# Side-chain replacements in a minibinder for LolD

The target was the bacterial lipoprotein-releasing system ATP-binding protein LolD.

Target sequence: MILCRDLEKSYFGKGVETKVLKGVNLTIDRGEFVCIYGKSGSGKSTLLNILGLLDEETGGAYELDGRDVRNFSKKACARIRNRKMGFVFQSYQLIPELNALENIAVPLGYAGKNSKERKKAAQRLLCEFGMEKLEKKYISQMSGGEQQRIAIARAIANEPEILFADEPTGNLDQENSRVVMELLKKLNQNGMTVVMVTHDTAVAEYGTRVIHVEDGKIVEKGGVEK

Starting binder: MTVEEKIEKLIELAKKYGYKYKVVEVELHGTTLYIVMFYDGDTLIVKVLLNENTDDITPPPSGGVSRAGEMFIEEIEDLLFNN

In silico complex, binder last:
Amino acid sequence: MILCRDLEKSYFGKGVETKVLKGVNLTIDRGEFVCIYGKSGSGKSTLLNILGLLDEETGGAYELDGRDVRNFSKKACARIRNRKMGFVFQSYQLIPELNALENIAVPLGYAGKNSKERKKAAQRLLCEFGMEKLEKKYISQMSGGEQQRIAIARAIANEPEILFADEPTGNLDQENSRVVMELLKKLNQNGMTVVMVTHDTAVAEYGTRVIHVEDGKIVEKGGVEK
Amino acid sequence: MTVEEKIEKLIELAKKYGYKYKVVEVELHGTTLYIVMFYDGDTLIVKVLLNENTDDITPPPSGGVSRAGEMFIEEIEDLLFNN
């Protein structure tokens, strides 16, 4: 599914180059739950953004399903993100002007569903997640745990092939973190490929595989610090 | 019609009814969404969601909208879905 060869990423600002990824080699197969573990500043979120086509590498190679992503137009990248990828972020990124149902329904437009079909599909997801009572609620009426579960429902609404999660429990208390992580684990057990970044060792243990990133490189296992 | 032209026509219709409006542009994972909200005083009547490929109308729960508000929503639907 994902193959990276000597992947590099630099940012340029005010005449300064900042190297964030310094030659990453990585393969992710379908059905894995890969946890990219590292401390703040390790490059883990930058790596996830590149894998999710939210950012571009500056060196090396990235192949998605055997195709070099440098050959994708900006339109093709947007189409792939919308149809094949789901995203969950620490900050939830719910649209405050929309209620829970409306937030879940946003990506469904790209599945070719009409307005009634989109509403019905979003309602089914609310039911599956046990969140029917949240349908008409806005961000200010929901806990962080509820908001993150709505964001997950939105992320999977188009039935993506891969779900990217950037510190999905970083703003949650312990009980809500467990609920969210069990949901991601269940999605993976049902065949979803999951790629998650985290700095929390307990969260990383939910994955089928843990990759350690330190100072822009994948490092040999055993260096996990609490 | 472009998204901008649709917004302009919706705003013209709102002025005919004396309704206020708010337009919000939102980016979600590389997709731009426009949310156009219409108010009778402080009461939200309807939200219209627009992007380059789809149009959607998301009214609030019914029961609080006047007859004029219902007519306004019907004209929005005609404008967006009947061209």

All structures here were computed, so every effect on binding is a prediction rather than a measurement.

## The loop at position 29 and the fourth strand

The first step was H29W, in a binder loop where histidine lay against the target's F87 and F89 and made a backbone hydrogen bond to R81. The variant was predicted to bind better and became the parent sequence. Tryptophan kept the R81 bond and F87 contact, and in a shifted pose exchanged F89 for P107, R154 and A155. Its larger ring probably covered more of this mostly nonpolar patch.

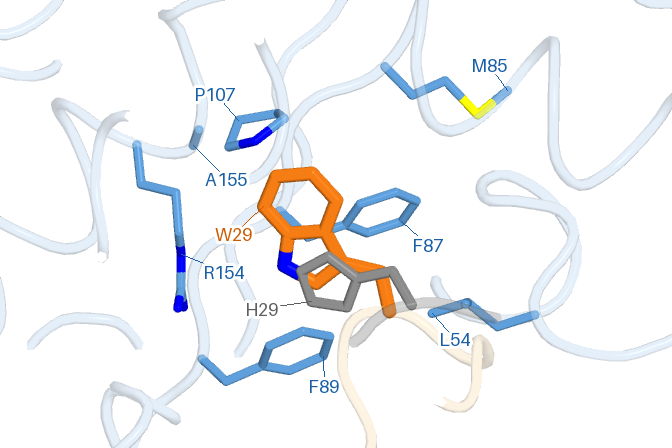
H29W, with the old side chain gray, the new one orange, and target residues including F87, F89, P107 and R154 blue. Each close-up shows one of several predicted models, with close polar atoms joined by dashes; the text counts only contacts that most of the models share.

L28P/E77Q changed a first-strand leucine resting on the target's R154 and a helix glutamate that grazed S115. Predicted affinity was lower, and the pair was dropped. P28 only brushed the target's I95, Q77 had no lasting partner, and the binder shifted. Proline may have distorted the strand, although its effect was not isolated.

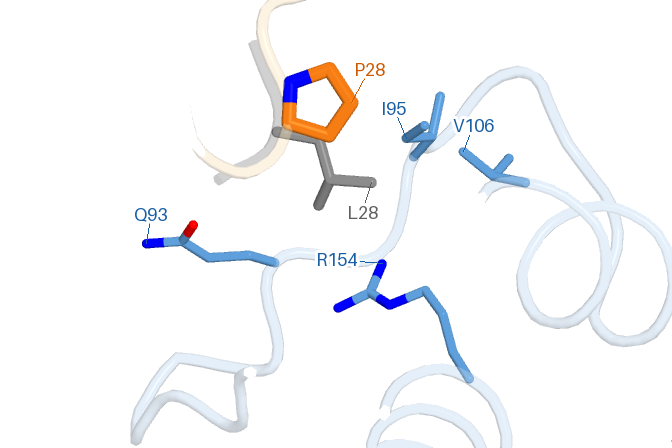
L28P beside target residues Q93, I95, V106 and R154.

In the fourth strand, P60F replaced a proline that touched the target's E102. The modelled interaction became much stronger, and F60 was carried forward. The phenyl ring reached L98 and A105 as well as E102, suggesting that it buried nonpolar target surface beyond the reach of proline.

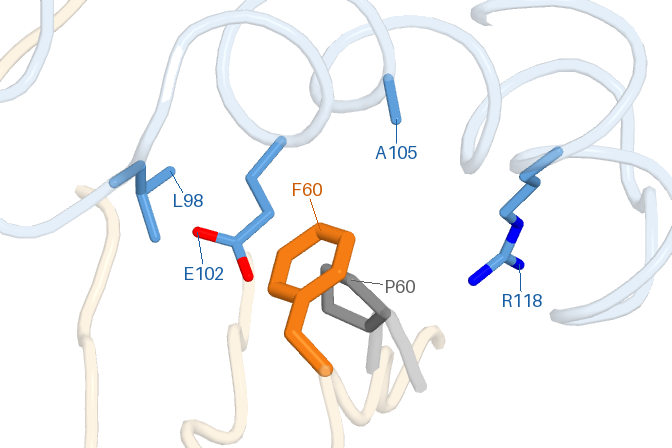
P60F with target residues L98, E102, A105 and R118.

F60H then put histidine in place of that ring on L98, E102 and A105. It ranked worse, so phenylalanine stayed. H60 made no persistent contact with the target. A ring alone was apparently insufficient, histidine being smaller and more polar.

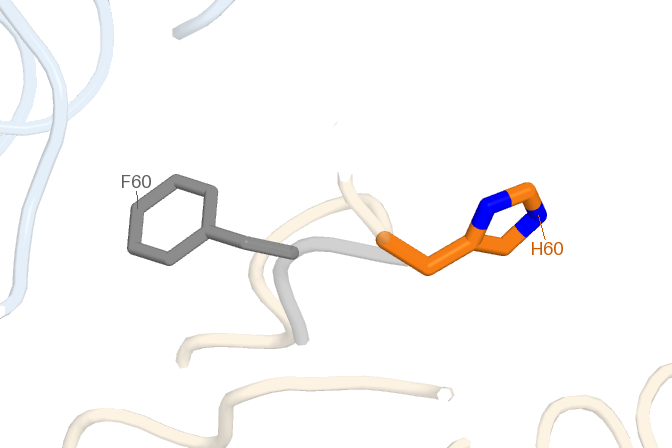
F60H, with the old binder laid onto the new pose and no target residue near enough to draw.

## The middle strands and neighboring positions

I35W/T54Y altered a second-strand isoleucine lying on the target's L98 and a loop threonine lying on Y110. The variant was predicted to bind far worse and was discarded. It could not be placed reliably on the target, so its contacts were unknown. Crowding by either large ring was a possible cause.

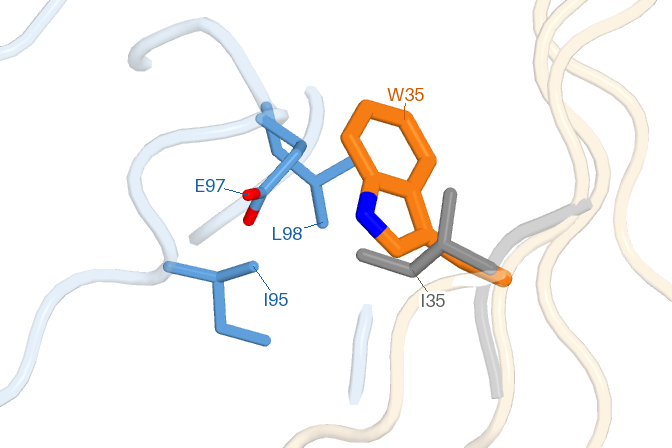
I35W laid onto the earlier design's pose, near target residues I95, E97 and L98.

The next step, T31D, changed a second-strand threonine in glancing contact with the target's R81 and N82. Predicted affinity was about the same, and the parent sequence was retained. Aspartate formed a salt bridge with R81, but the cost of stripping water from the charges may have offset their attraction.

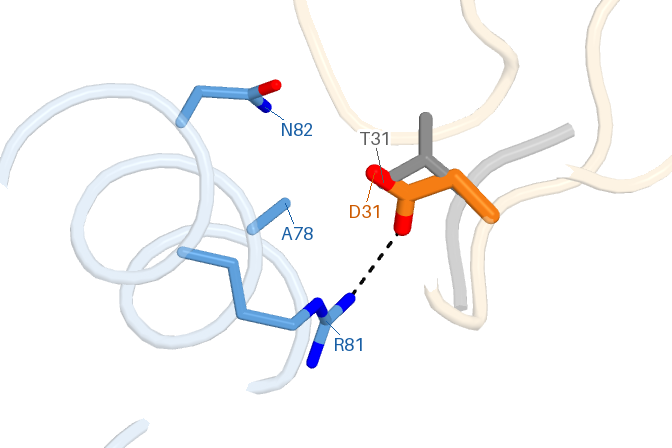
T31D beside target residues A78, R81 and N82.

K47M/I57V involved the third and fourth strands. The binder's K47 had a salt bridge to the target's E102, hydrogen bonds to Y138 and the E97 backbone, and contact with L98, while I57 skimmed R118. The pair ranked far worse and was set aside. Methionine kept only the L98 contact, and V57 found no stable partner. Loss of the lysine's polar network was the likeliest explanation, though neither replacement was tested alone.

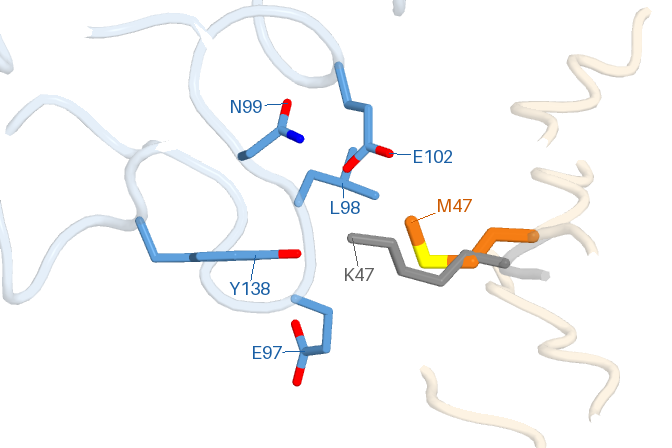
K47M among target residues E97, L98, N99, E102 and Y138.

## Around the R81 and S115 contacts

In V26Y/G30D, the original valine rested on the target's I95, and the loop glycine made a backbone hydrogen bond to R81. The combination was expected to hurt binding and was not kept. Y26 touched I95 and P96 and bonded to the L94 backbone, but D30 merely grazed L54. The pose shifted, and binder positions 29 and 30 both lost their bonds to R81. The loop may have needed a backbone shape that glycine adopts easily.

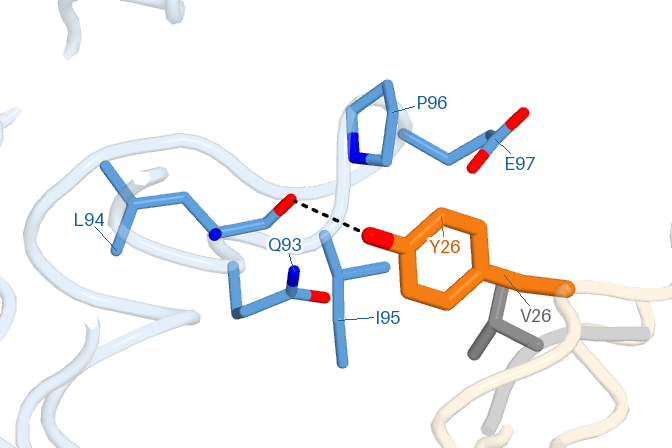
V26Y with target residues L94, I95 and P96 and their neighbors.

P59I replaced a fourth-strand proline that lightly touched the target's S115. The ranking hardly moved, and the parent sequence stood. I59 made a backbone hydrogen bond to S115, while other contacts were both gained and lost, perhaps cancelling out.

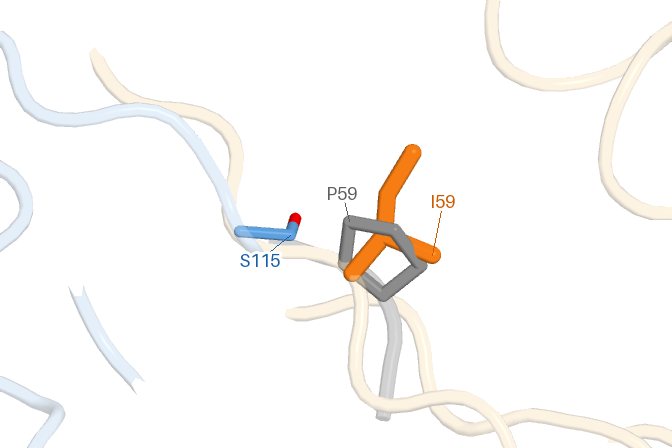
P59I beside target residue S115.

W29F/N53D changed the tryptophan lying on the target's F87, P107, R154 and A155, along with a loop asparagine at the edge of A78. This variant was predicted to bind about as well and was not adopted. F29 held the R81 backbone bond and contacted F87, F89 and R154, while D53 formed a salt bridge with K74. Phenylalanine may have been an adequate substitute, or the new charge pair may have masked a loss.

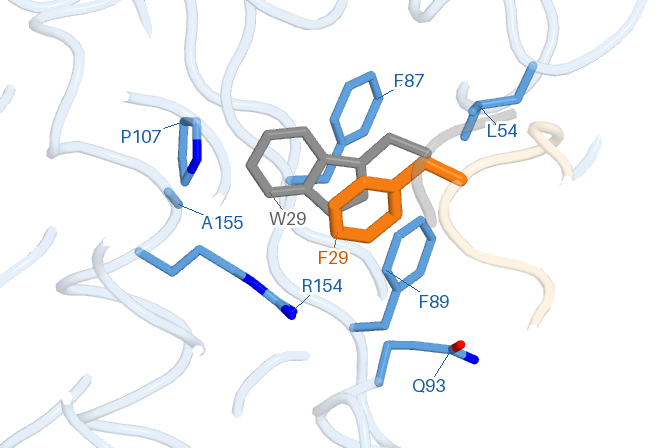
W29F among target residues including F87, F89, P107 and R154.

L28E/W29Y replaced the same tryptophan and the adjacent leucine, which leaned on the target's R154. The modelled interaction weakened, and neither replacement was retained. Despite its opposite charge, E28 scarcely met R154. Y29 lay on L54 and F89 without the R81 backbone bond. Either the missing leucine packing or the lost bond could have been responsible.

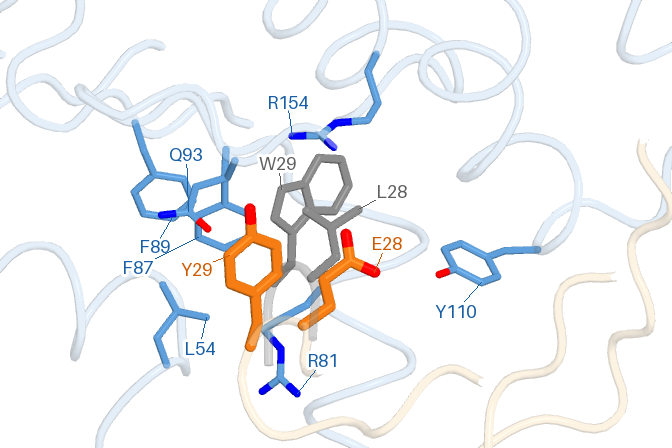
L28E/W29Y with target residues including L54, R81, F89 and R154.

## The face against L98 and E102

I35K put a charge where the binder's isoleucine met the target's L98. Predicted affinity was far lower, so isoleucine remained. No dependable pose emerged to show why. Together with the earlier variant containing W35, the result suggested that this position suited a compact, nonpolar side chain.

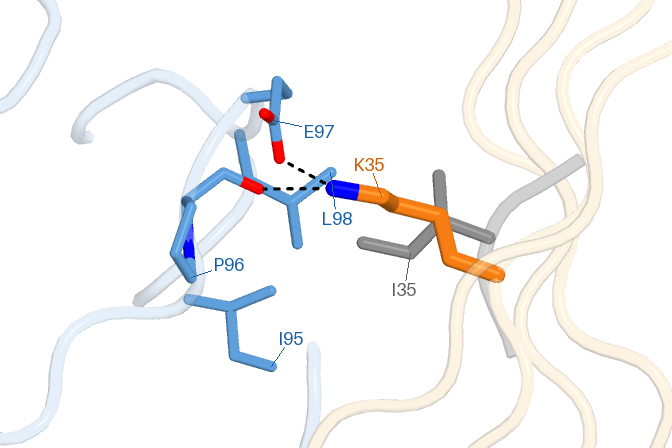
I35K near target residues I95, P96, E97 and L98.

K47H/F60H changed both the lysine bonded to the target's E97, E102 and Y138 and the phenylalanine covering L98, E102 and A105. The variant ranked far worse and was discarded. The binder shifted, leaving H47 without a steady partner and H60 only just reaching E102. Since F60H alone had cost less, replacing the lysine probably added to the damage, histidine being shorter and mostly uncharged.

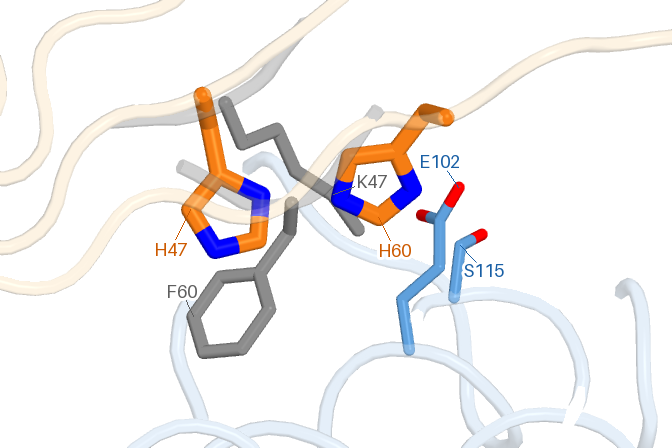
K47H/F60H near target residues E102 and S115, with the old binder laid onto the new pose.

## The surfaces around R81 and R118

W29H/T31D restored the starting histidine in place of the tryptophan on the target's F87, P107, R154 and A155, and changed the threonine that brushed R81 and N82. The pair was predicted to bind better and became the parent sequence. H29 lay on F87 and F89 and kept the R81 backbone bond, while D31 made a salt bridge to R81 and a hydrogen bond to N82.

Histidine had earlier ranked below tryptophan, and T31D alone had made little difference, so the benefit appeared to depend on context. Perhaps the smaller ring let aspartate settle against its partners, although F60 had also arrived since the first comparison.

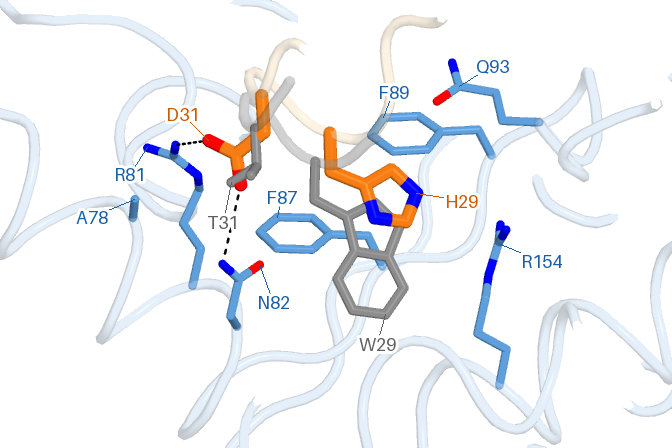
W29H/T31D with target residues including R81, N82, F87 and F89.

T58V exchanged a fourth-strand threonine, which rested on the target's G109 and R118, for a residue of similar shape. Predicted affinity was essentially unchanged, and threonine stayed. Valine made the same contacts, implying that the hydroxyl contributed little.

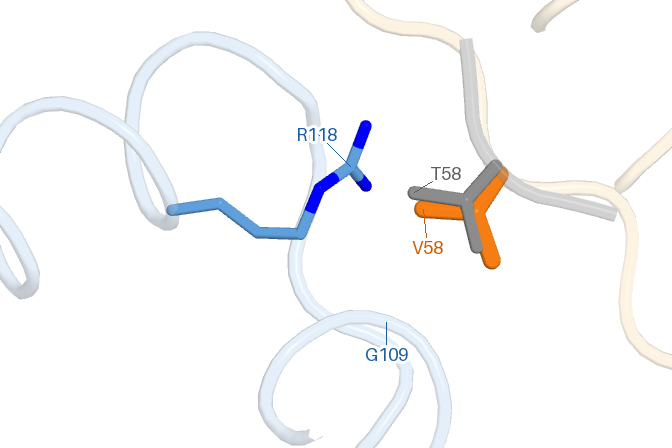
T58V beside target residues G109 and R118.

P59I/G63D replaced a proline whose backbone now bonded to the target's S115 and R118, and a loop glycine with no regular contact. The modelled interaction grew stronger, and both replacements were kept. I59 retained the R118 backbone bond, while D63 formed salt bridges with K119 and K136. Those charge pairs were the likelier source of the gain, since P59I had been neutral in an earlier parent sequence, but G63D was never tested alone.

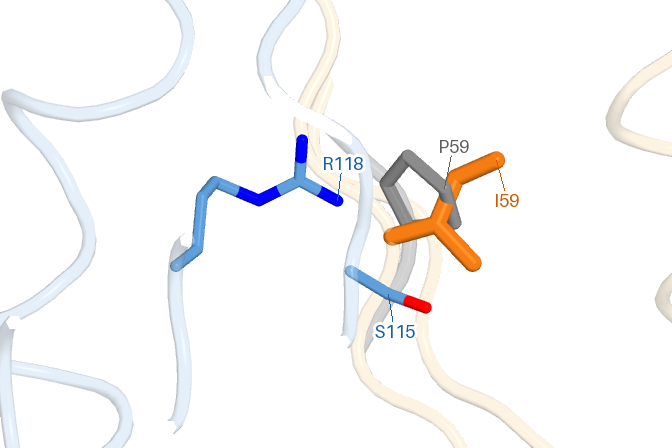
P59I beside target residues S115 and R118.

## The whole interface

The best design carried T31D/P59I/P60F/G63D, with histidine again at position 29. It ranked far better than the start, and its interface was modelled with confidence.

Final binder: MTVEEKIEKLIELAKKYGYKYKVVEVELHGDTLYIVMFYDGDTLIVKVLLNENTDDITIFPSDGVSRAGEMFIEEIEDLLFNN

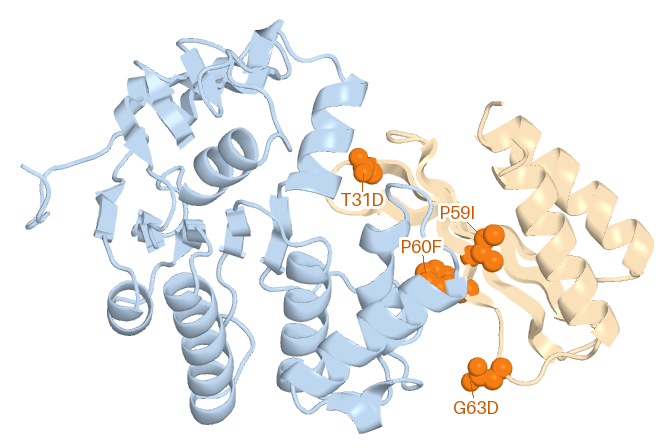
The final complex, with the target pale blue, the binder pale orange, and side chains that differ from the start as orange spheres.

The predictions favored a binder anchored on the target's E97 to A105 region. This called for phenylalanine at binder position 60 to cover L98, E102 and A105, lysine at 47 to bond with E97, E102 and Y138, and a compact nonpolar residue such as isoleucine at 35. At position 29, they favored a ring against the target's F87 with the R81 backbone bond intact, ideally histidine paired with aspartate at 31. Aspartate at 63, introduced with isoleucine at 59, complemented the target's K119 and K136, while position 58 accepted threonine or valine.

The predictions disfavored histidine at 60 and lysine at 35. On the less certain evidence of paired replacements, they also argued against removing the binder's K47, L28 or G30, or placing large rings at 35 and 54 together. An added salt bridge did not always raise predicted affinity, and its value appeared to depend on the residues around it.